# Shaping a nanobody against a Streptomyces carrier domain

A leucine juts from a helix of the target, a carrier domain-containing protein from Streptomyces. With a neighbouring valine and isoleucine it forms a hydrophobic patch, bordered by charged residues.

The target sequence is: MNTPEPAPSDTELRSWLRARVAHYAQLDAAAIDTTATLTTYGLDSVYALILCGDIEDHLGLALEPTVAWDHPTIDALAGHLEETLAQTSPSGESR

The binder, a nanobody, starts as: DVQLQASGGGSVQAGGSLRLSCVASQNLDYRFYLGWYRQVPGSQRERVALIYKDFIDYAGSVEGRFTISRDNAKNSIYLQMNNLKPEDSAVYYCRAARYDDYWGQGTQVTVSS

Predicted complex (target, then binder):
């Protein structure tokens, strides 16, 4: 649906999410597979909620606290966040 | 550093009620995850209730019987436990997490038939 092809796949958002997950999992960011579920790295639903709060702070968004349960991989979560940003931010206006 | 003190445990007959309290040494703003967990010897610690911002969730085994709440003025979280059953017997722990993870020392709940 969204047209900004190069930004979502290798964006700062995915890199940022990978770093946050690595931080909570106590792993190197290079060890984090963006297609794996967060529970693969030993992160429980508590850190899914805390990650949601980190994302809200980082992006200035209001999110459902269950967002990481509904989108349980970095790729799925990033895709959802990109859609949310497009709907709540006029990023399509090319500022 | 946050310190958590859990209290309110004790012995009660089945069908009875208890209210657990957990007092934090610092203000727990709305960004803290707050939860109650329980553990019986030989088992993994089980989450029974959580509150994060406006989101509240319960384990299925306690839904409808337990209520988590918070009192920001007293830096406290509570677990109201009604219609207690012998299988609710456990050590109950409060948890607060944001960047770091803090646990209370636990309070024993014993429910006799």
């Amino acid at each position: 649906m969204n047209t900004p092809e190069p930004a979502p796949s290798d964006t700062e958002l995915r890199s940022w999410l990978r770093a946050r997950v690595a931080h909570y999992a106590q792993l190197d960011a290079a060890a984090i597979d963006t297609t794996a579920t967060l529970t693969t790295y030993g992160l429980d639903s508590v850190y899914a909620l805390i990650l949601c709060g980190d994302i809200e702070d980082h992006l200035g968004l209001a999110l459902e606290p269950t967002v990481a349960w509904d989108h349980p991989t970095i790729d799925a979560l990033a895709g959802h966040l990109e859609e949310t940003l497009a709907q709540t931010s006029p990023s399509g206006e090319s500022r | 550093d946050v310190q958590l003190q859990a209290s309110g445990g004790g012995s009660v007959q089945a069908g009875g009620s208890l209210r657990l309290s957990c007092v934090a040494s610092q203000n727990l703003d709305y960004r803290f995850y707050l939860g109650w967990y329980r553990q019986v010897p030989g088992s993994q610690r089980e989450r029974v209730a959580l509150i994060y911002k406006d989101f509240i969730d319960y384990a299925g085994s306690v839904e409808g019987r337990f209520t988590i709440s918070r009192d920001n003025a007293k830096n406290s979280i509570y677990l109201q436990m009604n219609n207690l059953k012998p299988e609710d017997s456990a050590v109950y722990y409060c948890r607060a997490a944001r960047y770091d993870d803090y646990w209370g020392q636990g309070t024993q709940v014993t429910v006799s038939s």

Every structure and outcome described here is computed, and none is measured. Residues are numbered sequentially along each chain, with no antibody numbering scheme.

That leucine is the target's Leu49, and its neighbours are Val46 and Ile50. The binder meets them with its loops CDR1, CDR2 and CDR3. Each variant changes the binder and is compared with the baseline, the best design so far.

## p.Tyr33Trp/p.Ala97Ile/p.Tyr99Asn

Tyr33 in CDR1 covers the target's Val46, Leu49 and Ile50. In CDR3, Ala97 grazes target Val46 and Ile50, and Tyr99 brushes target Arg20 and Tyr24. What happens when they become tryptophan, isoleucine and asparagine, respectively?

The variant is less likely to bind, by the model, and is set aside. It cannot be placed reliably on the target. Crowding is plausible, but no single change can be blamed.

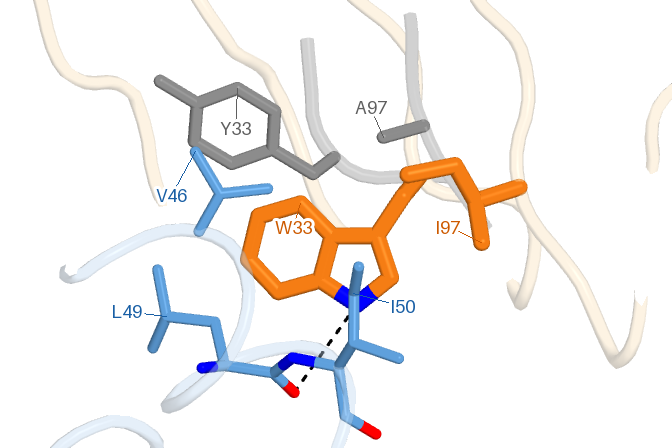
Changes p.Tyr33Trp/p.Ala97Ile, with old side chains gray, new ones orange, and target Val46, Leu49 and Ile50 blue. In every panel, a dashed line is a polar contact in that particular model; the description keeps to bonds found in a majority of the models.

## p.Phe55Tyr

Phe55 in CDR2 rests against the target's Leu49 and Pro65. Does adding a hydroxyl matter?

Predicted affinity is essentially unchanged, so the baseline stays. Tyrosine meets the same residues, suggesting that the shared ring does the work.

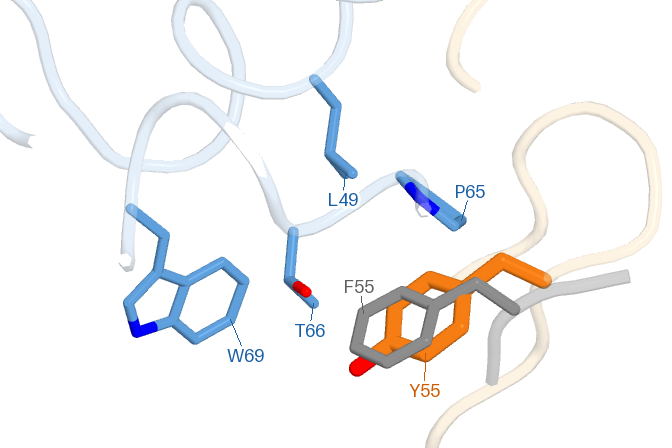
Change p.Phe55Tyr beside target Leu49, Pro65, Thr66 and Trp69.

## p.Arg95His

Arg95 in CDR3 leans on the target's Val46. Can histidine take its place?

This change is expected to reduce affinity and is dropped. No dependable complex emerges; perhaps the short ring cannot match arginine's reach.

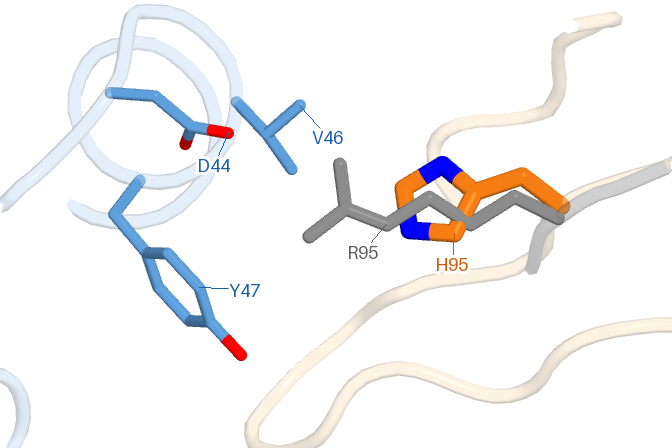
Change p.Arg95His, laid onto the earlier design's pose, near target Asp44, Val46 and Tyr47.

## p.Lys53Arg/p.Phe55Tyr/p.Arg98Tyr

In CDR2, Lys53 forms a salt bridge with target Glu56, and Phe55 lies against target Leu49 and Pro65. Arg98 in CDR3 only skims target Tyr24 and Ile50. How does the binder fare with arginine at the first position and tyrosine at the other two?

By the model, it is more likely to bind, and all three changes enter the baseline. Arg53 lies against target Gly53, hydrogen-bonds to its backbone and forms a salt bridge with target Asp57. Tyr55 keeps the old ring's contacts. Tyr98 settles against target Ile50 and Asp54, hydrogen-bonds to the latter and makes a backbone hydrogen bond with target Tyr47. The binder's unchanged Tyr30 also gains packing and a hydrogen bond with target Asp57.

Hydrogen-bond donors probably suit this acidic stretch of helix, though the credit cannot be divided among the changes.

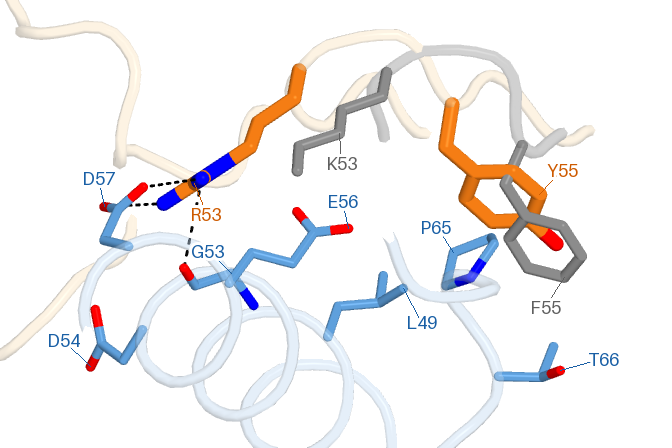
Changes p.Lys53Arg/p.Phe55Tyr among target Leu49, Gly53, Glu56, Asp57 and Pro65.

## p.Tyr33Trp

The binder's Tyr33 still spans target Val46, Leu49 and Ile50. Does tryptophan, introduced alone, suit this patch?

Binding becomes far less likely, by the model, and tyrosine stays. The prediction settles on no trustworthy arrangement. The double ring may be too bulky for this space, however well it matches the hydrophobic surroundings.

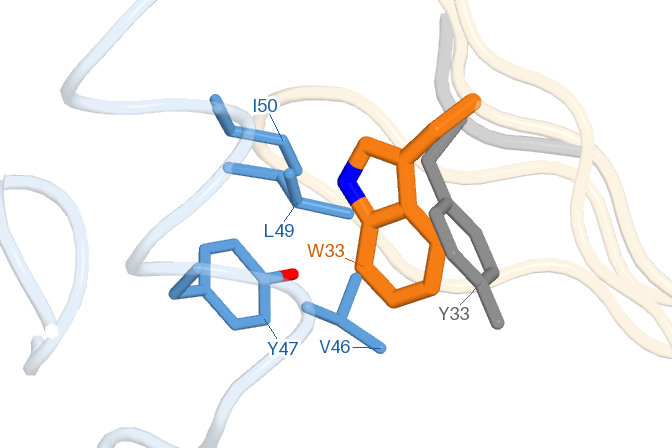
Change p.Tyr33Trp, laid onto the earlier design's pose, against target Val46, Tyr47, Leu49 and Ile50.

## p.Arg95Met

In this baseline, the binder's Arg95 only brushes target Asp44 and Val46. Can methionine, long but uncharged, stand in?

A large reduction in affinity is expected, so arginine remains. The variant has no reliable placement. Such light contacts do not explain the loss, although a positive charge near target Asp44 may matter.

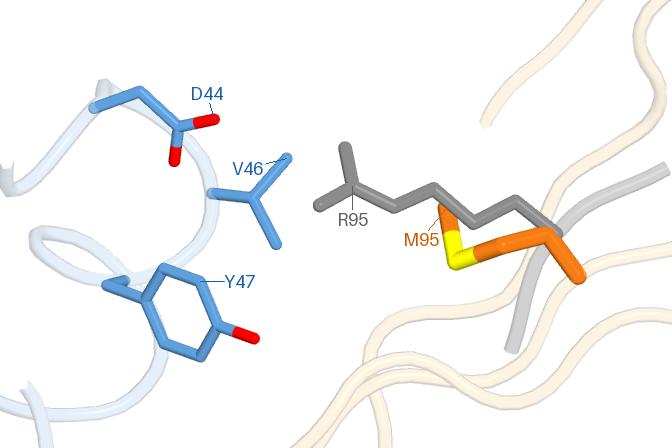
Change p.Arg95Met near target Asp44, Val46 and Tyr47.

## p.Ala97Leu

The binder's Ala97 sits just within reach of target Val46, Tyr47 and Ile50. What does the longer side chain of leucine do here?

It is expected to reduce affinity and is not kept. Leu97 presses against target Tyr47 and Ile50, but the binder's Tyr98 loses its packing with Ile50 and its hydrogen bonds with target Tyr47 and Asp54. The added bulk seems to displace a more useful neighbour.

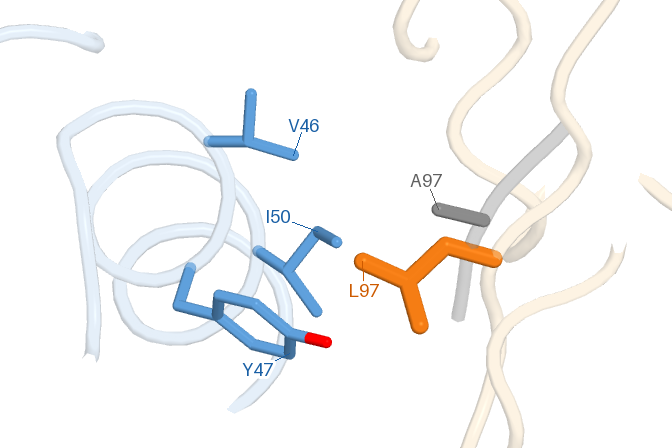
Change p.Ala97Leu beside target Val46, Tyr47 and Ile50.

## p.Arg31Asp

Arg31 in CDR1, salt-bridged to target Asp57 in the starting design, now hardly reaches it. Does reversing its charge with aspartate make a difference?

The model finds this variant far less likely to bind, and the baseline holds. No convincing complex is predicted. A likely reason is repulsion from the target's acidic Asp54, Glu56 and Asp57, since charges act without close contact.

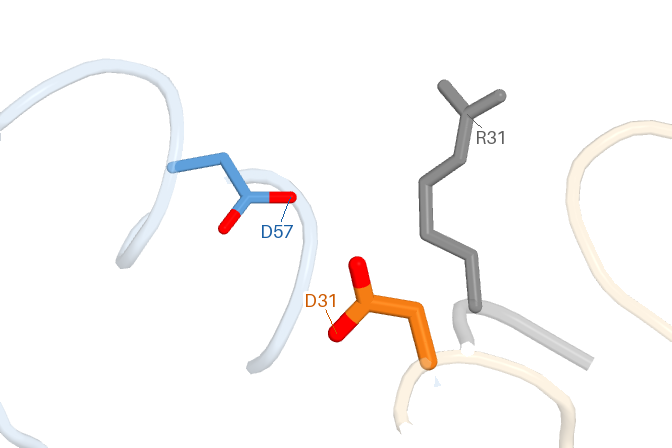
Change p.Arg31Asp near target Asp57.

## p.Arg95Lys

Lysine preserves the charge of the binder's Arg95, which lightly contacts target Asp44 and Val46. Are the two interchangeable?

Lysine is expected to reduce affinity, so arginine stays. Lys95 grazes target Val46. The binder's Asp100 and Asp101 gain hydrogen bonds to target Gln26 and Tyr47, respectively, while its Tyr98 loses the backbone bond with Tyr47. Taken with histidine and methionine, this suggests that arginine's length and flat, branched tip matter alongside its charge.

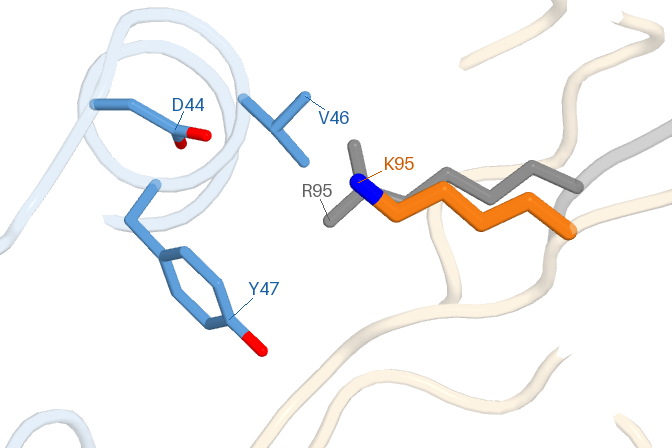
Change p.Arg95Lys with target Asp44, Val46 and Tyr47.

## p.Tyr30Asn

Tyr30 in CDR1 lies against target Asp57 and hydrogen-bonds to it. Can asparagine, another donor, do the same job?

The variant is less likely to bind, by the model, and is discarded. Asn30 makes no lasting contact, probably because it is too short. The backbone bond between binder Tyr98 and target Tyr47 also disappears.

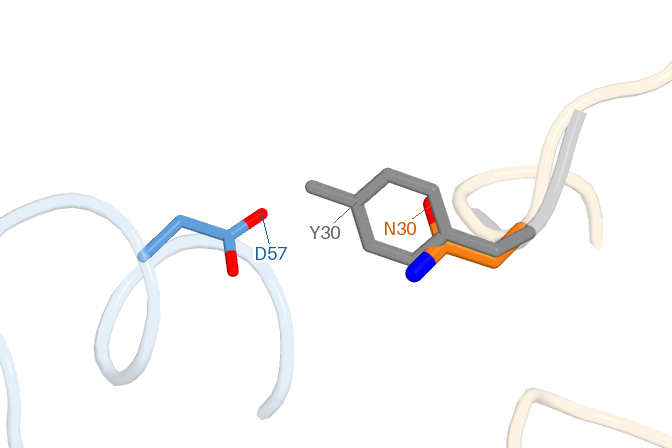
Change p.Tyr30Asn near target Asp57.

## p.Tyr30Phe/p.Tyr55Phe/p.Tyr99Lys

The binder's Tyr30 hydrogen-bonds to target Asp57, and its Tyr55 covers target Leu49 and Pro65. Its Tyr99 now hydrogen-bonds to target Arg20 and rests on target His23 and Tyr24. What if the first two lose their hydroxyls and the third becomes lysine?

Together the changes are expected to reduce affinity, and none is retained. Phe30 only skims target Asp57, Phe55 keeps its contacts, and Lys99 keeps just target His23. Binder Tyr98 again loses its backbone bond. The missing hydroxyl at position 30 or a positive charge near target Arg20 could contribute, but neither is isolated.

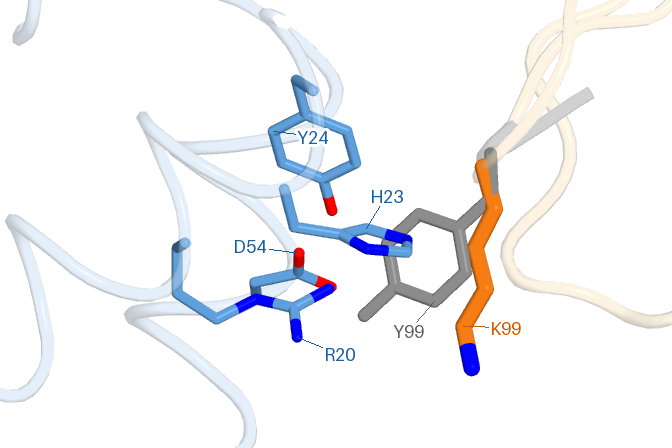
Change p.Tyr99Lys among target Arg20, His23, Tyr24 and Asp54.

## p.Leu50Arg/p.Ala97Gly/p.Tyr99Phe

Leu50 in CDR2 contacts target Leu49. Binder Ala97 grazes target Val46, Tyr47 and Ile50, while binder Tyr99 engages target Arg20, His23 and Tyr24. What follows from replacing them with arginine, glycine and phenylalanine, respectively?

Affinity is expected to fall sharply, leaving the baseline as it is. The model cannot position this variant with confidence. A charge against the hydrophobic patch, a looser loop and a lost hydroxyl are all possible causes.

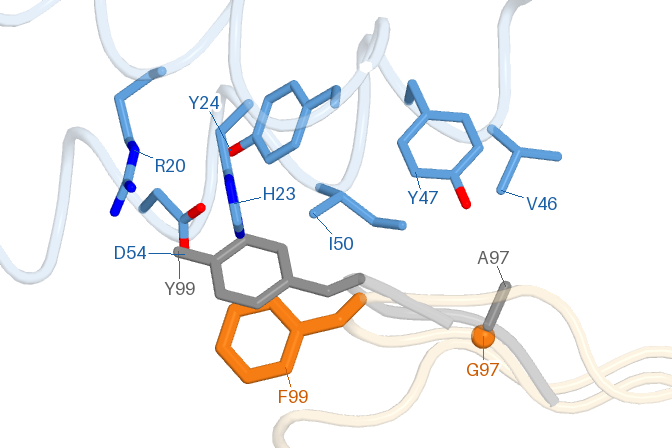
Changes p.Ala97Gly/p.Tyr99Phe, laid onto the earlier design's pose, near target Arg20, His23, Tyr24, Val46, Tyr47 and Ile50.

## p.Ala97Ile

The binder's Ala97 makes only glancing contact with target Val46, Tyr47 and Ile50. How does isoleucine, which branches nearer the backbone than leucine, fare alone?

By the model, binding is less likely, and alanine remains. Like leucine, Ile97 fits against target Tyr47 and Ile50 while binder Tyr98 loses its hydrogen bonds and its packing with Ile50. The repeated pattern points to size more than branching.

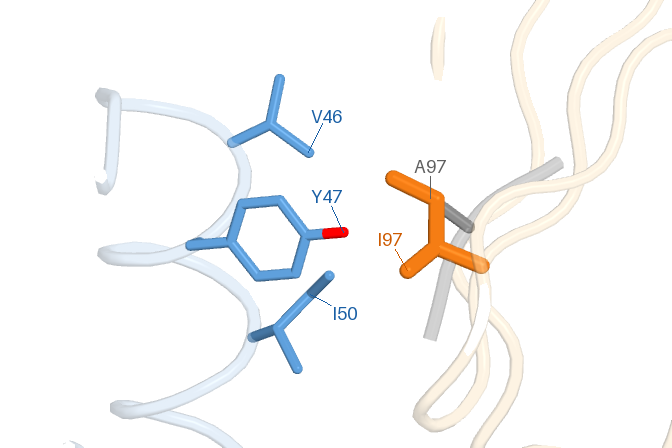
Change p.Ala97Ile beside target Val46, Tyr47 and Ile50.

## p.Tyr52Phe

Tyr52 in CDR2 lies across target Leu49, Ile50 and Gly53. What does removing its hydroxyl do?

The change is expected to enhance affinity and joins the baseline. Phe52 touches the same residues, so the contacts do not explain the gain. Possibly it avoids the cost of burying a polar group against a nonpolar surface.

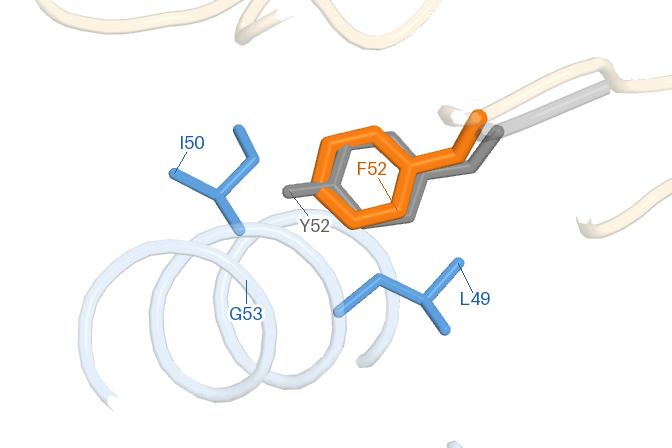
Change p.Tyr52Phe against target Leu49, Ile50 and Gly53.

## p.Phe52Trp

The binder's Phe52 now covers target Leu49, Ile50 and Gly53. How does the larger ring system of tryptophan compare?

It leaves the design less likely to bind, by the model, so phenylalanine stays. Trp52 keeps target Leu49 and Gly53 but loses Ile50, and the binder's Leu50 and Tyr55 both lose their packing with target Leu49. The larger ring probably wedges its neighbours away.

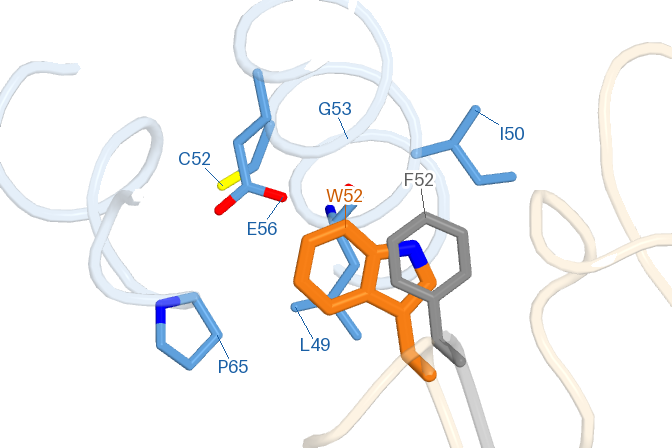
Change p.Phe52Trp among target Leu49, Ile50, Gly53, Glu56 and Pro65.

## p.Tyr99Glu

In the current baseline, Tyr99 in CDR3 simply rests against target His23. What happens with a negatively charged glutamate there?

Enhanced affinity is expected, and the change is kept. Glu99 forms a salt bridge with target Arg20 and both touches and hydrogen-bonds to target His23. Binder Tyr98 loses its packing with target Asp54, but the charge pairing appears to outweigh that.

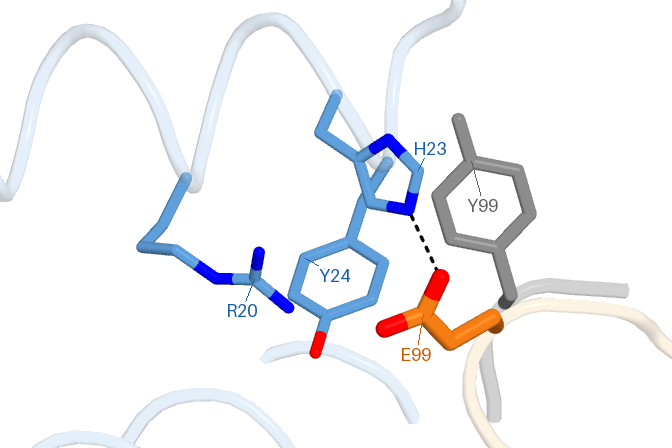
Change p.Tyr99Glu beside target Arg20, His23 and Tyr24.

## The final design: p.Tyr52Phe/p.Lys53Arg/p.Phe55Tyr/p.Arg98Tyr/p.Tyr99Glu

This last baseline is the best design overall. By the model, it is far more likely to bind than the starting nanobody, although its interface is predicted with only moderate confidence.

Its sequence is: DVQLQASGGGSVQAGGSLRLSCVASQNLDYRFYLGWYRQVPGSQRERVALIFRDYIDYAGSVEGRFTISRDNAKNSIYLQMNNLKPEDSAVYYCRAAYEDDYWGQGTQVTVSS

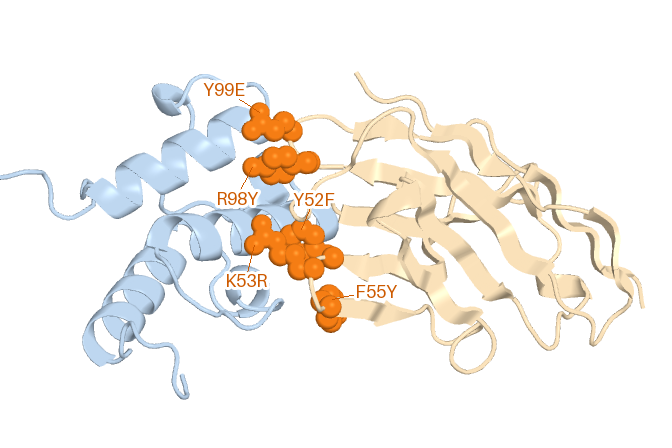
The whole final complex, with the target pale blue, the binder pale orange and side chains that differ from the start as orange spheres.

## What this target wants from a binder

Over the target's Val46, Leu49 and Ile50, the predictions favor snugly fitting, largely nonpolar binder residues: Tyr33, Leu50, Phe52, and either tyrosine or phenylalanine at 55.

Around that patch they favor complementary polar groups. Binder Tyr30 hydrogen-bonds to target Asp57, and binder Arg53 pairs with target Glu56 and Asp57 in the final design. Binder Tyr98 links target Tyr47, Ile50 and Asp54, while an acid at binder position 99 suits target Arg20 and His23. The binder's Arg31 and Arg95 appear worth keeping despite their modest contacts.

The predictions disfavor tryptophan at binder positions 33 and 52, asparagine at 30, a negative charge at 31, and histidine, methionine or lysine at 95. They also favor leaving alanine at 97, where bulkier side chains gain contacts at the expense of the binder's Tyr98.